Side-chain changes in a minibinder designed against a putative acetyltransferase

The target was a putative acetyltransferase from Bacillota.

Target sequence: MSIYIESVDSFNINEVKNLKIAKKQFHFIETITDCLNEAMKSSQWHPIAIYKGNIVVGFAIYGCFGENKETWIDRILIDEQHQRKGYGREAMKLLINLVLNKYDINTIYLSIVRNNDIARALYEELGFRYTSIDDLNGELIFKYNKH

Starting binder sequence: MKYEITKRRAIIPPRFSRRSIRFSLGGRSFIFRYNEERKVFSLYHDGYVYEAEGDESEAAEVLAELLDAVLEEIER

This is the structural model for those sequences.
Amino acid sequence: MSIYIESVDSFNINEVKNLKIAKKQFHFIETITDCLNEAMKSSQWHPIAIYKGNIVVGFAIYGCFGENKETWIDRILIDEQHQRKGYGREAMKLLINLVLNKYDINTIYLSIVRNNDIARALYEELGFRYTSIDDLNGELIFKYNKH
Amino acid sequence: MKYEITKRRAIIPPRFSRRSIRFSLGGRSFIFRYNEERKVFSLYHDGYVYEAEGDESEAAEVLAELLDAVLEEIER
Repeated sequence: MSIYIESVDSFNINEVKNLKIAKKQFHFIETITDCLNEAMKSSQWHPIAIYKGNIVVGFAIYGCFGENKETWIDRILIDEQHQRKGYGREAMKLLINLVLNKYDINTIYLSIVRNNDIARALYEELGFRYTSIDDLNGELIFKYNKH
Repeated sequence: MKYEITKRRAIIPPRFSRRSIRFSLGGRSFIFRYNEERKVFSLYHDGYVYEAEGDESEAAEVLAELLDAVLEEIER
């Protein structure tokens, strides 16, 4: 049964808000509610639900900003009960393809906290590379370049 | 100068923590933030962040010194 992604809407928003984040990861990620509130303030942010079958197993958000089409994939979260099943990897592959095509761009950004070695390894395997530049909070900025 | 200030390049992701204050001064945009976990104040301007350690209660004093550091750099 494959993973797929859909926009967050009135039909799935409560299921998305009920996703359970592992307690040890809570420091790394703003709440899903914060992300949804940010999306209400800016039409450039697109919250998505990650599905396995008919169950929402995760959440992510992406956006494209400015004349340079600076594109970000952010806040990829997999529910605590569904982790370590490759769902994050599959969702990221879908998101990369989605944003590359939707915005007709070659470069995607994301950030990770410095001690998130699992996420770093995943993103590097998917082709993201550290830019040597950090964000305001000291998070590592990574980028993906399409050939 | 009461605080040790460091400067580094930074990129601002298009999202903000609720503890960030965005303001303008002299036609320039700034973002001021306190990281409670790191005990660090950050003042962002034009691709750079200026940081100083401190207690949250020192916010006004630290902001003044960070602003002075940014404005001195601009005048060079």

All structures were modeled, and the effects on binding are computed estimates that have not been tested by experiment.

The first mutant combined the binder changes Ile11Val and Tyr44Lys and was predicted to bind more weakly than the starting design, which remained the baseline. Ile11, in a loop, had packed against target Ile133 and Ile141 and formed a backbone hydrogen bond with target Asp134, while Tyr44, on a strand, had grazed target Leu136. The mutant could not be placed confidently on the target. A shorter hydrophobic side chain or a new charge near the leucine could have been responsible.

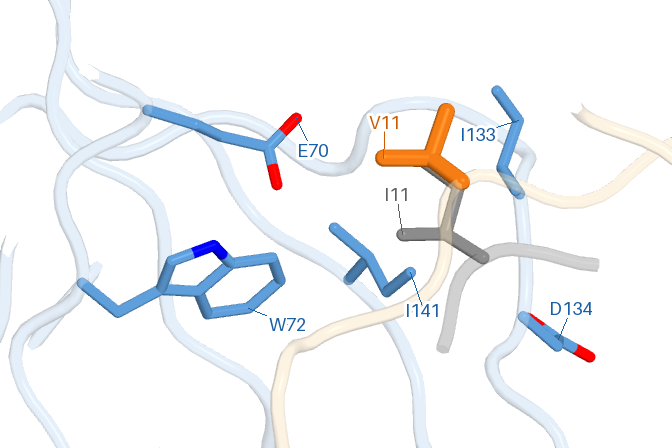
Ile11Val near target Ile133, Asp134 and Ile141, with the old side chain in gray, the new one in orange and target residues in blue. These views use one predicted model apiece and draw its polar contacts as dashes; the text follows the consensus of the predictions, so the two can differ.

Pro13Ser with Phe16Glu was expected to enhance affinity and became the baseline. Ser13 kept the proline's contact with target Trp72 but not that with Asp135. In the binder's first helix, Phe16 had scarcely reached target Glu30, whereas Glu16 lay near the like charge of target Asp135. Binder Arg9 also gained packing against target Ile133. These contacts did not readily explain the improvement.

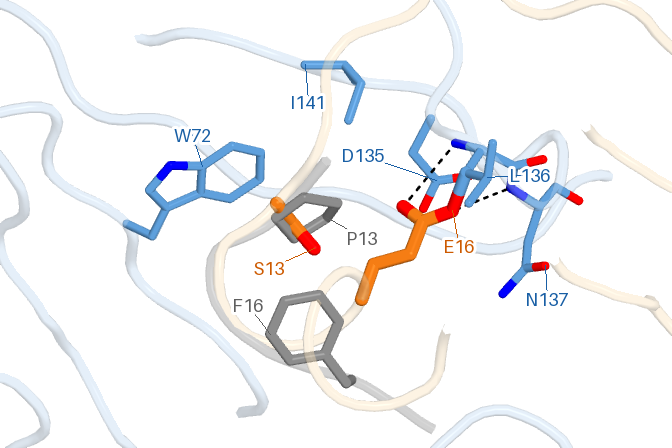
Pro13Ser and Phe16Glu with target Trp72, Asp135, Leu136 and Asn137.

Ala10Leu with Ile31Met was predicted to be strongly deleterious. Binder Ala10 had made only slight contact with target Ile133 and Asp134, as had Ile31 with target Leu136, yet the mutant had no reliable binding position. Leucine may have crowded the binder loop, although the methionine could not be excluded as the cause.

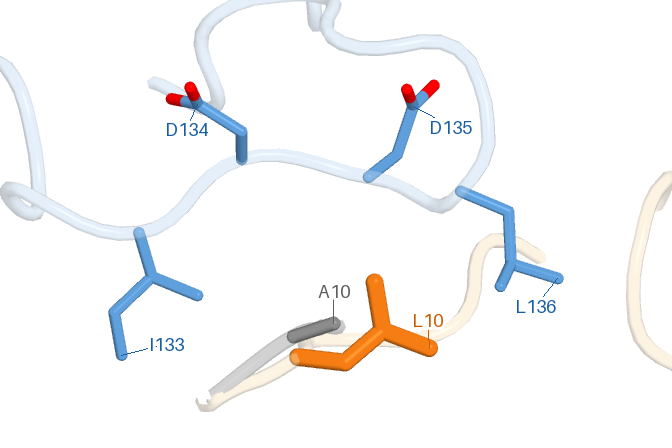
Ala10Leu beside target residues Ile133 to Leu136.

The predicted effect of Arg15Lys with Ile31Leu was neutral, and neither change was kept. Binder Arg15 had formed salt bridges with target Glu30 and Asp74 and packed against Trp45, Asp74 and the like-charged Arg75. Lysine paired with target Asp74 and Glu139, suggesting that either positive side chain could serve this acidic region. Leu31 made no lasting target contact.

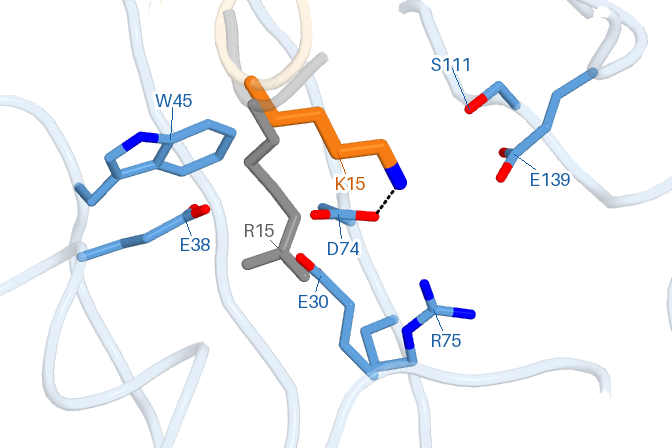
Arg15Lys among target Glu30, Trp45, Asp74, Arg75 and Glu139.

A mutant carrying Arg8Leu and Asn35Tyr was predicted to bind much more weakly. Arg8, on the binder's first strand, had hydrogen-bonded to the backbone of target Asp135 and Leu136, which a leucine side chain cannot do. Binder Asn35 had only brushed target Asn137. No dependable complex emerged, plausibly because the arginine's bonds were lost, though the bulky tyrosine may have contributed.

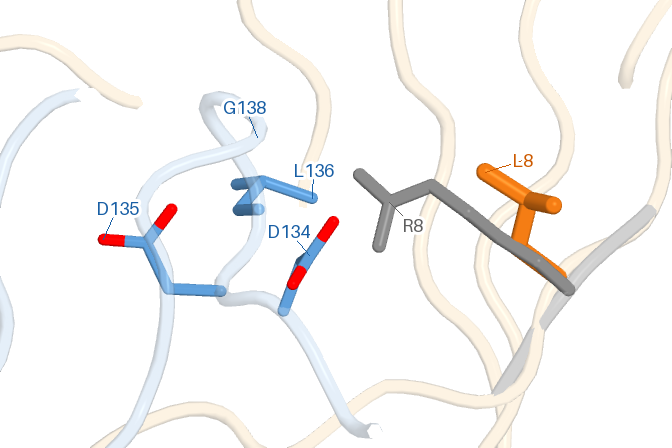
Arg8Leu, overlaid on the earlier design's pose, with target Asp134, Asp135 and Leu136.

Arg8Trp with Glu16Leu was expected to reduce affinity sharply, and the binder's placement became uncertain. Removing binder Glu16 should have relieved any repulsion from target Asp135, but no benefit showed. Tryptophan, though large, probably could not reproduce the hydrogen bonds that Arg8 had donated to the target backbone.

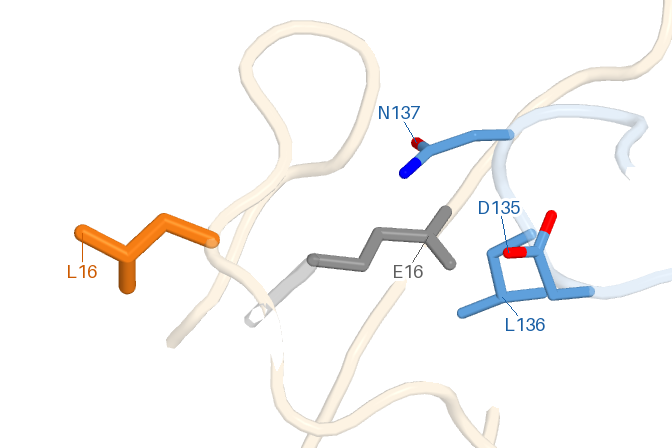
Glu16Leu beside target Asp135, Leu136 and Asn137.

The conservative pair Arg9Lys and Arg33Lys was predicted to be harmless but offered no gain, so the baseline stood. Lys9 packed against target Ile133 as the arginine had, presumably through its hydrocarbon stem. On the binder's third strand, Lys33 retained contact with target Leu136 but lost the packing and hydrogen bond to Asn137, which thus seemed dispensable here.

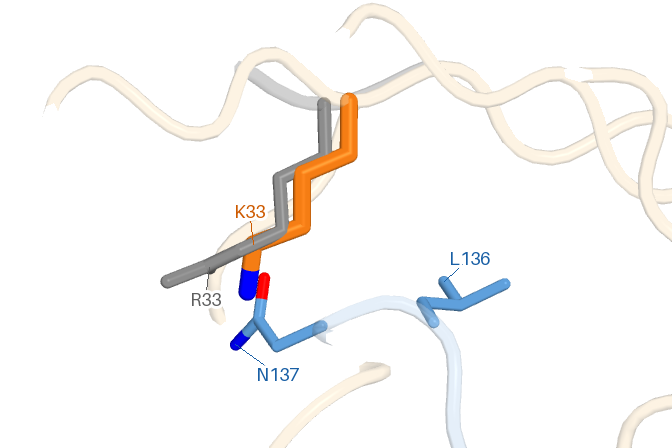
Arg33Lys with target Leu136 and Asn137.

Tyr44Asp, made alone, was predicted to be very harmful. Although the binder's tyrosine had made only marginal contact with target Leu136, its replacement left no convincing bound arrangement. A charged group may have been poorly suited to the leucine's surroundings, or the ring may have supported the binder's own sheet. Either reading also fitted the earlier lysine mutant.

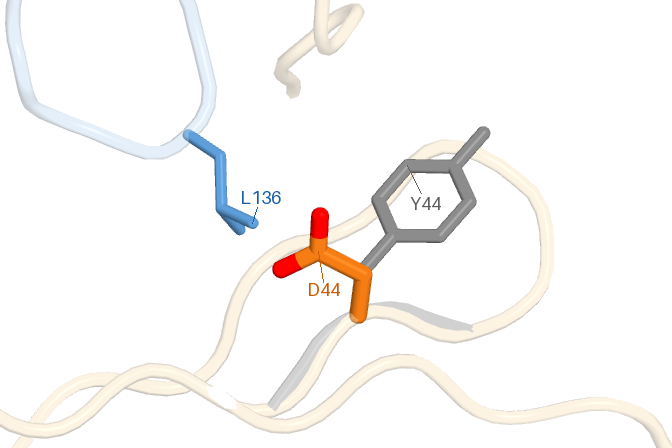
Tyr44Asp, overlaid on the earlier design's pose, near target Leu136.

Asn35His was predicted to be neutral and was not retained. Where the binder's asparagine had just reached target Asn137, histidine packed against Leu136 and Asn137 and hydrogen-bonded to both, to the former through its backbone. Binder Arg33 and Ser42, however, lost their packing on Leu136, so the new contacts apparently replaced existing ones.

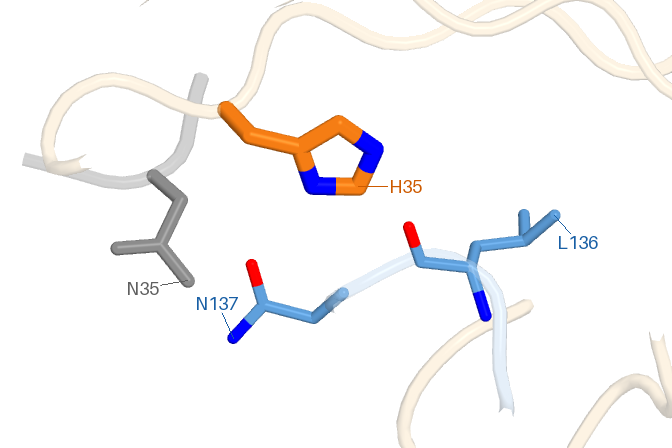
Asn35His with target Leu136 and Asn137.

For Arg8Ser with Glu16Arg, the predicted effect was strongly negative. Arginine at binder position 16 might have complemented target Asp135, but the mutant found no credible position on the target. Serine was probably too short to reach the backbone that Arg8 had bound. Every replacement of Arg8 had fared badly, although each came with another change.

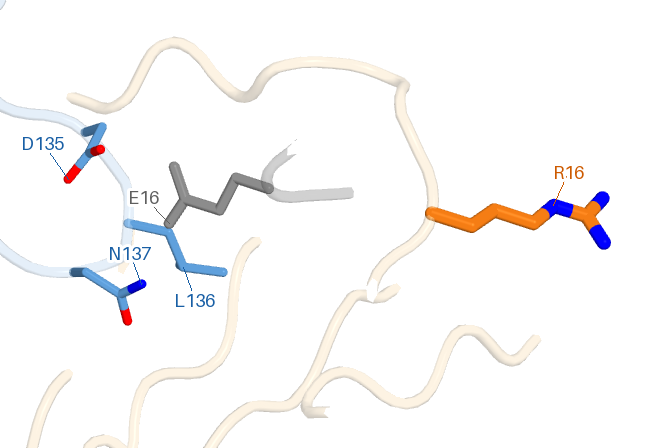
Glu16Arg, overlaid on the earlier design's pose, with target Asp135, Leu136 and Asn137.

Glu37Arg with Tyr44Arg was predicted to bind far more weakly than the baseline. Glu37, in a binder loop, had lightly touched target His27, and Tyr44 had lain at the edge of target Leu136. The modeled complex was unreliable, as with the other charged replacements of Tyr44, making that change the likelier cause.

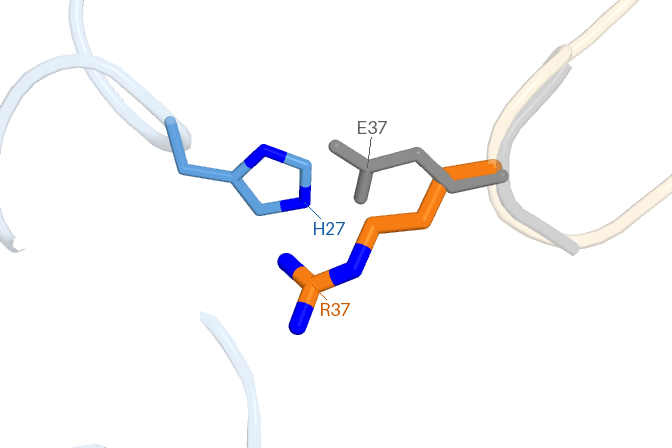
Glu37Arg, overlaid on the earlier design's pose, near target His27.

Combining Arg15Lys and Arg33Lys was expected to leave affinity about the same, and the baseline was kept. Lys15 again bridged target Asp74 and Glu139, in place of the arginine's Glu30 and Asp74, and added a hydrogen bond to target Ser111. Lys33 this time preserved the contacts with target Leu136 and Asn137, and binder Glu16 gained a hydrogen bond to Asn137. The extra bonds brought no evident advantage.

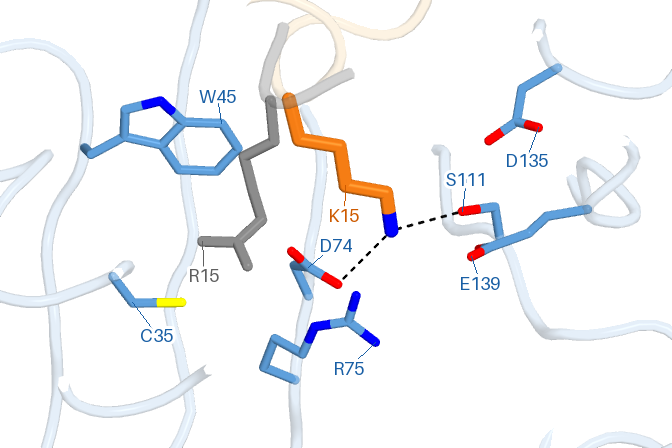
Arg15Lys with target Trp45, Asp74, Arg75, Ser111 and Glu139.

The single change Pro14Leu was predicted to be highly deleterious. At the start of the binder's first helix, the proline had nestled against target Trp45, Phe65 and Trp72, whereas the mutant could not be positioned with confidence. Hydrophobicity alone seemed insufficient. Proline's compact ring probably both fitted the aromatic cluster and fixed the local backbone.

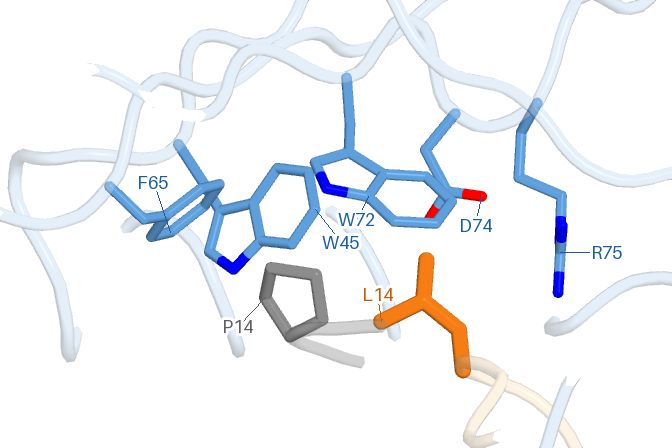
Pro14Leu, overlaid on the earlier design's pose, with target Trp45, Phe65 and Trp72.

Ile12Val with Arg18Glu was predicted to bind more tightly and became the baseline. Val12 packed against target Leu136 as isoleucine had, and binder Tyr44 took over from Ser42 in packing on that leucine. Binder position 18, however, exchanged a salt bridge with target Glu38 for an apparent repulsion. Better packing around Leu136 may have outweighed this, but neither change could be credited separately.

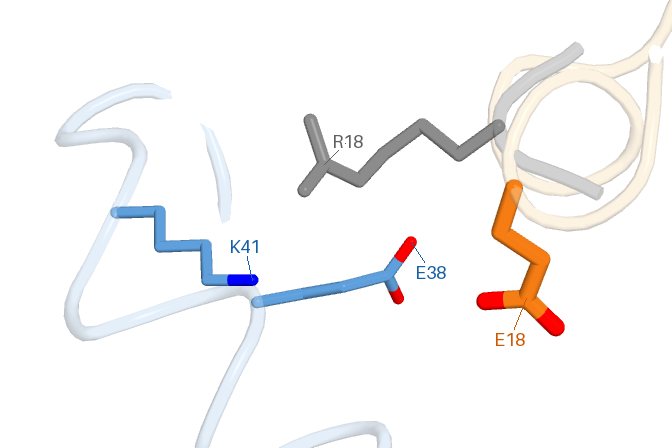
Arg18Glu near target Glu38 and Lys41.

Ile11Val with Glu16Met was expected to reduce affinity. Val11 kept its contacts with target Ile133, Asp134 and Ile141 and added others with Asp135 and Leu136. In the current baseline, binder Glu16 had packed against target Asp135 and Leu136 and hydrogen-bonded to the backbone of Leu136 and Asn137, but methionine lay against target Cys35 and Glu38 instead. Binder Ile31 gained contact with Leu136 while Val12 lost it, and Arg15 lost a salt bridge to target Glu38. Losing the glutamate's bonds may have mattered, though valine had also appeared in an earlier weakened mutant.

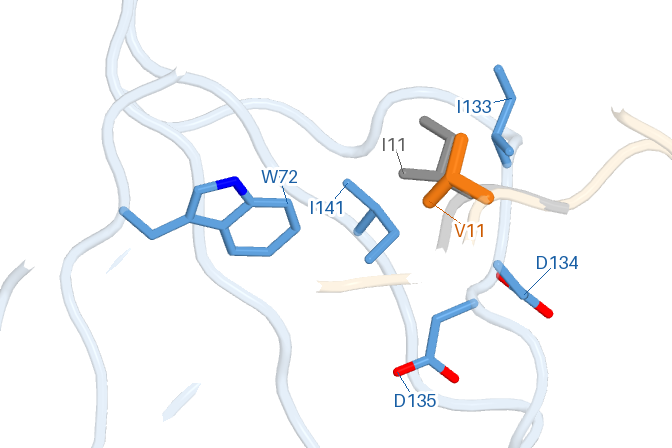
Ile11Val with target Trp72, Ile133, Asp134, Asp135 and Ile141.

Ile11Met alone was predicted to be beneficial and was carried forward. The binder kept its backbone hydrogen bond with target Asp134 and its packing on Ile141, and traded Ile133 for target Glu70, Trp72 and Tyr109. The longer, flexible methionine apparently reached an aromatic surface that neither isoleucine nor valine could cover.

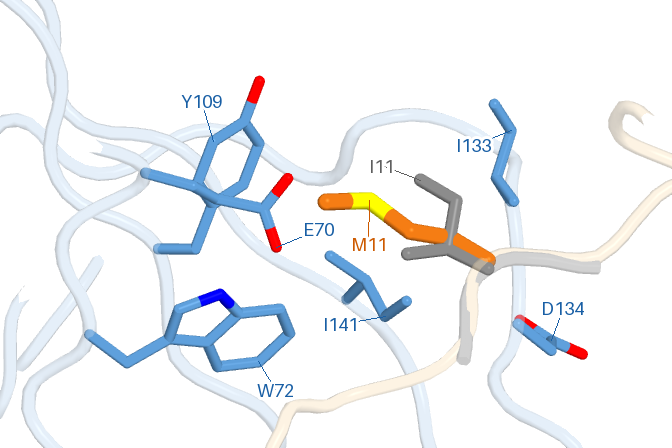
Ile11Met with target Glu70, Trp72, Tyr109 and Ile141.

Arg9Trp with Pro14Leu was predicted to bind much more weakly, with no trustworthy placement. Binder Arg9 had rested against target Ile133, and Pro14 against target Trp45, Phe65 and Trp72. Because Pro14Leu had been so damaging by itself, the result said little about tryptophan at position 9.

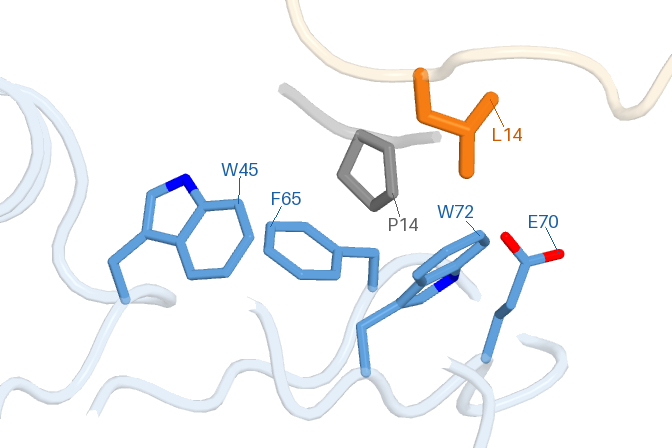
Pro14Leu, overlaid on the earlier design's pose, with target Trp45, Phe65, Glu70 and Trp72.

Arg33Tyr with Lys39Gly was predicted to be helpful, and both changes were kept. In this baseline, binder Arg33 had contacted only target Leu136, whereas tyrosine also packed against and hydrogen-bonded to Asn137. Binder Glu16 gained a hydrogen bond to Asn137, and Arg15 lost packing on target Glu38. Neither lysine nor glycine at position 39 contacted the target steadily. Tyrosine's rigid ring and hydroxyl offered the more direct explanation, but an indirect effect of glycine remained possible.

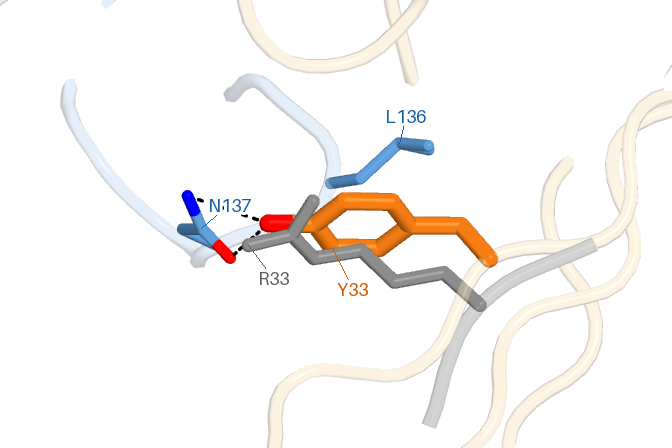
Arg33Tyr with target Leu136 and Asn137.

The best design overall thus carried Ile11Met, Ile12Val, Pro13Ser, Phe16Glu, Arg18Glu, Arg33Tyr and Lys39Gly. It had a confidently modeled interface and was predicted to bind far more tightly than the starting design.

Final binder sequence: MKYEITKRRAMVSPRESERSIRFSLGGRSFIFYYNEERGVFSLYHDGYVYEAEGDESEAAEVLAELLDAVLEEIER

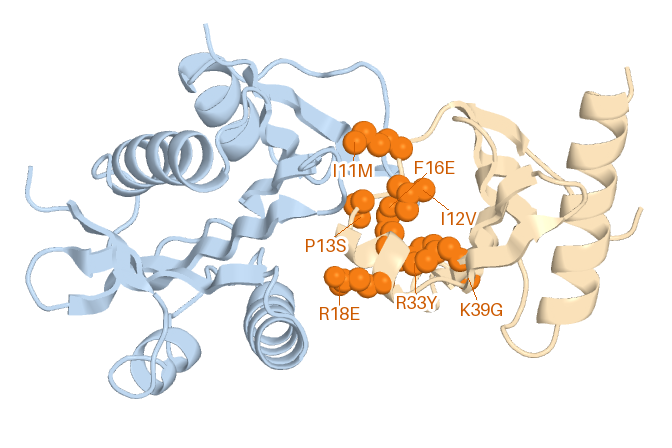
The final complex, with the target in pale blue, the binder in pale orange and side chains that differ from the start as orange spheres.

The predictions favored a binder that covered the target's aromatic surface and gripped its loop from Ile133 to Asn137. The aromatic surface was best served by proline at binder position 14, against target Trp45, Phe65 and Trp72, and by a long, flexible hydrophobic side chain at position 11, against target Trp72, Tyr109 and Ile141. Beside them, position 15 suited either arginine or lysine, paired with target Asp74.

Along the target loop, the favored binder offered hydrogen bonds to the backbone from Arg8, Met11 and Glu16, and surrounded Leu136 with Val12, Tyr33, Tyr44 and Val49, with Tyr33 also bonding to Asn137. The predictions argued most clearly against leucine at position 14 and charge at position 44 and, on the evidence of paired changes, against replacing Arg8 or shortening residue 11. Charge matching alone was a poor guide, since binder Glu16 and Glu18 both entered in mutants with better predicted binding despite lying near acidic target residues.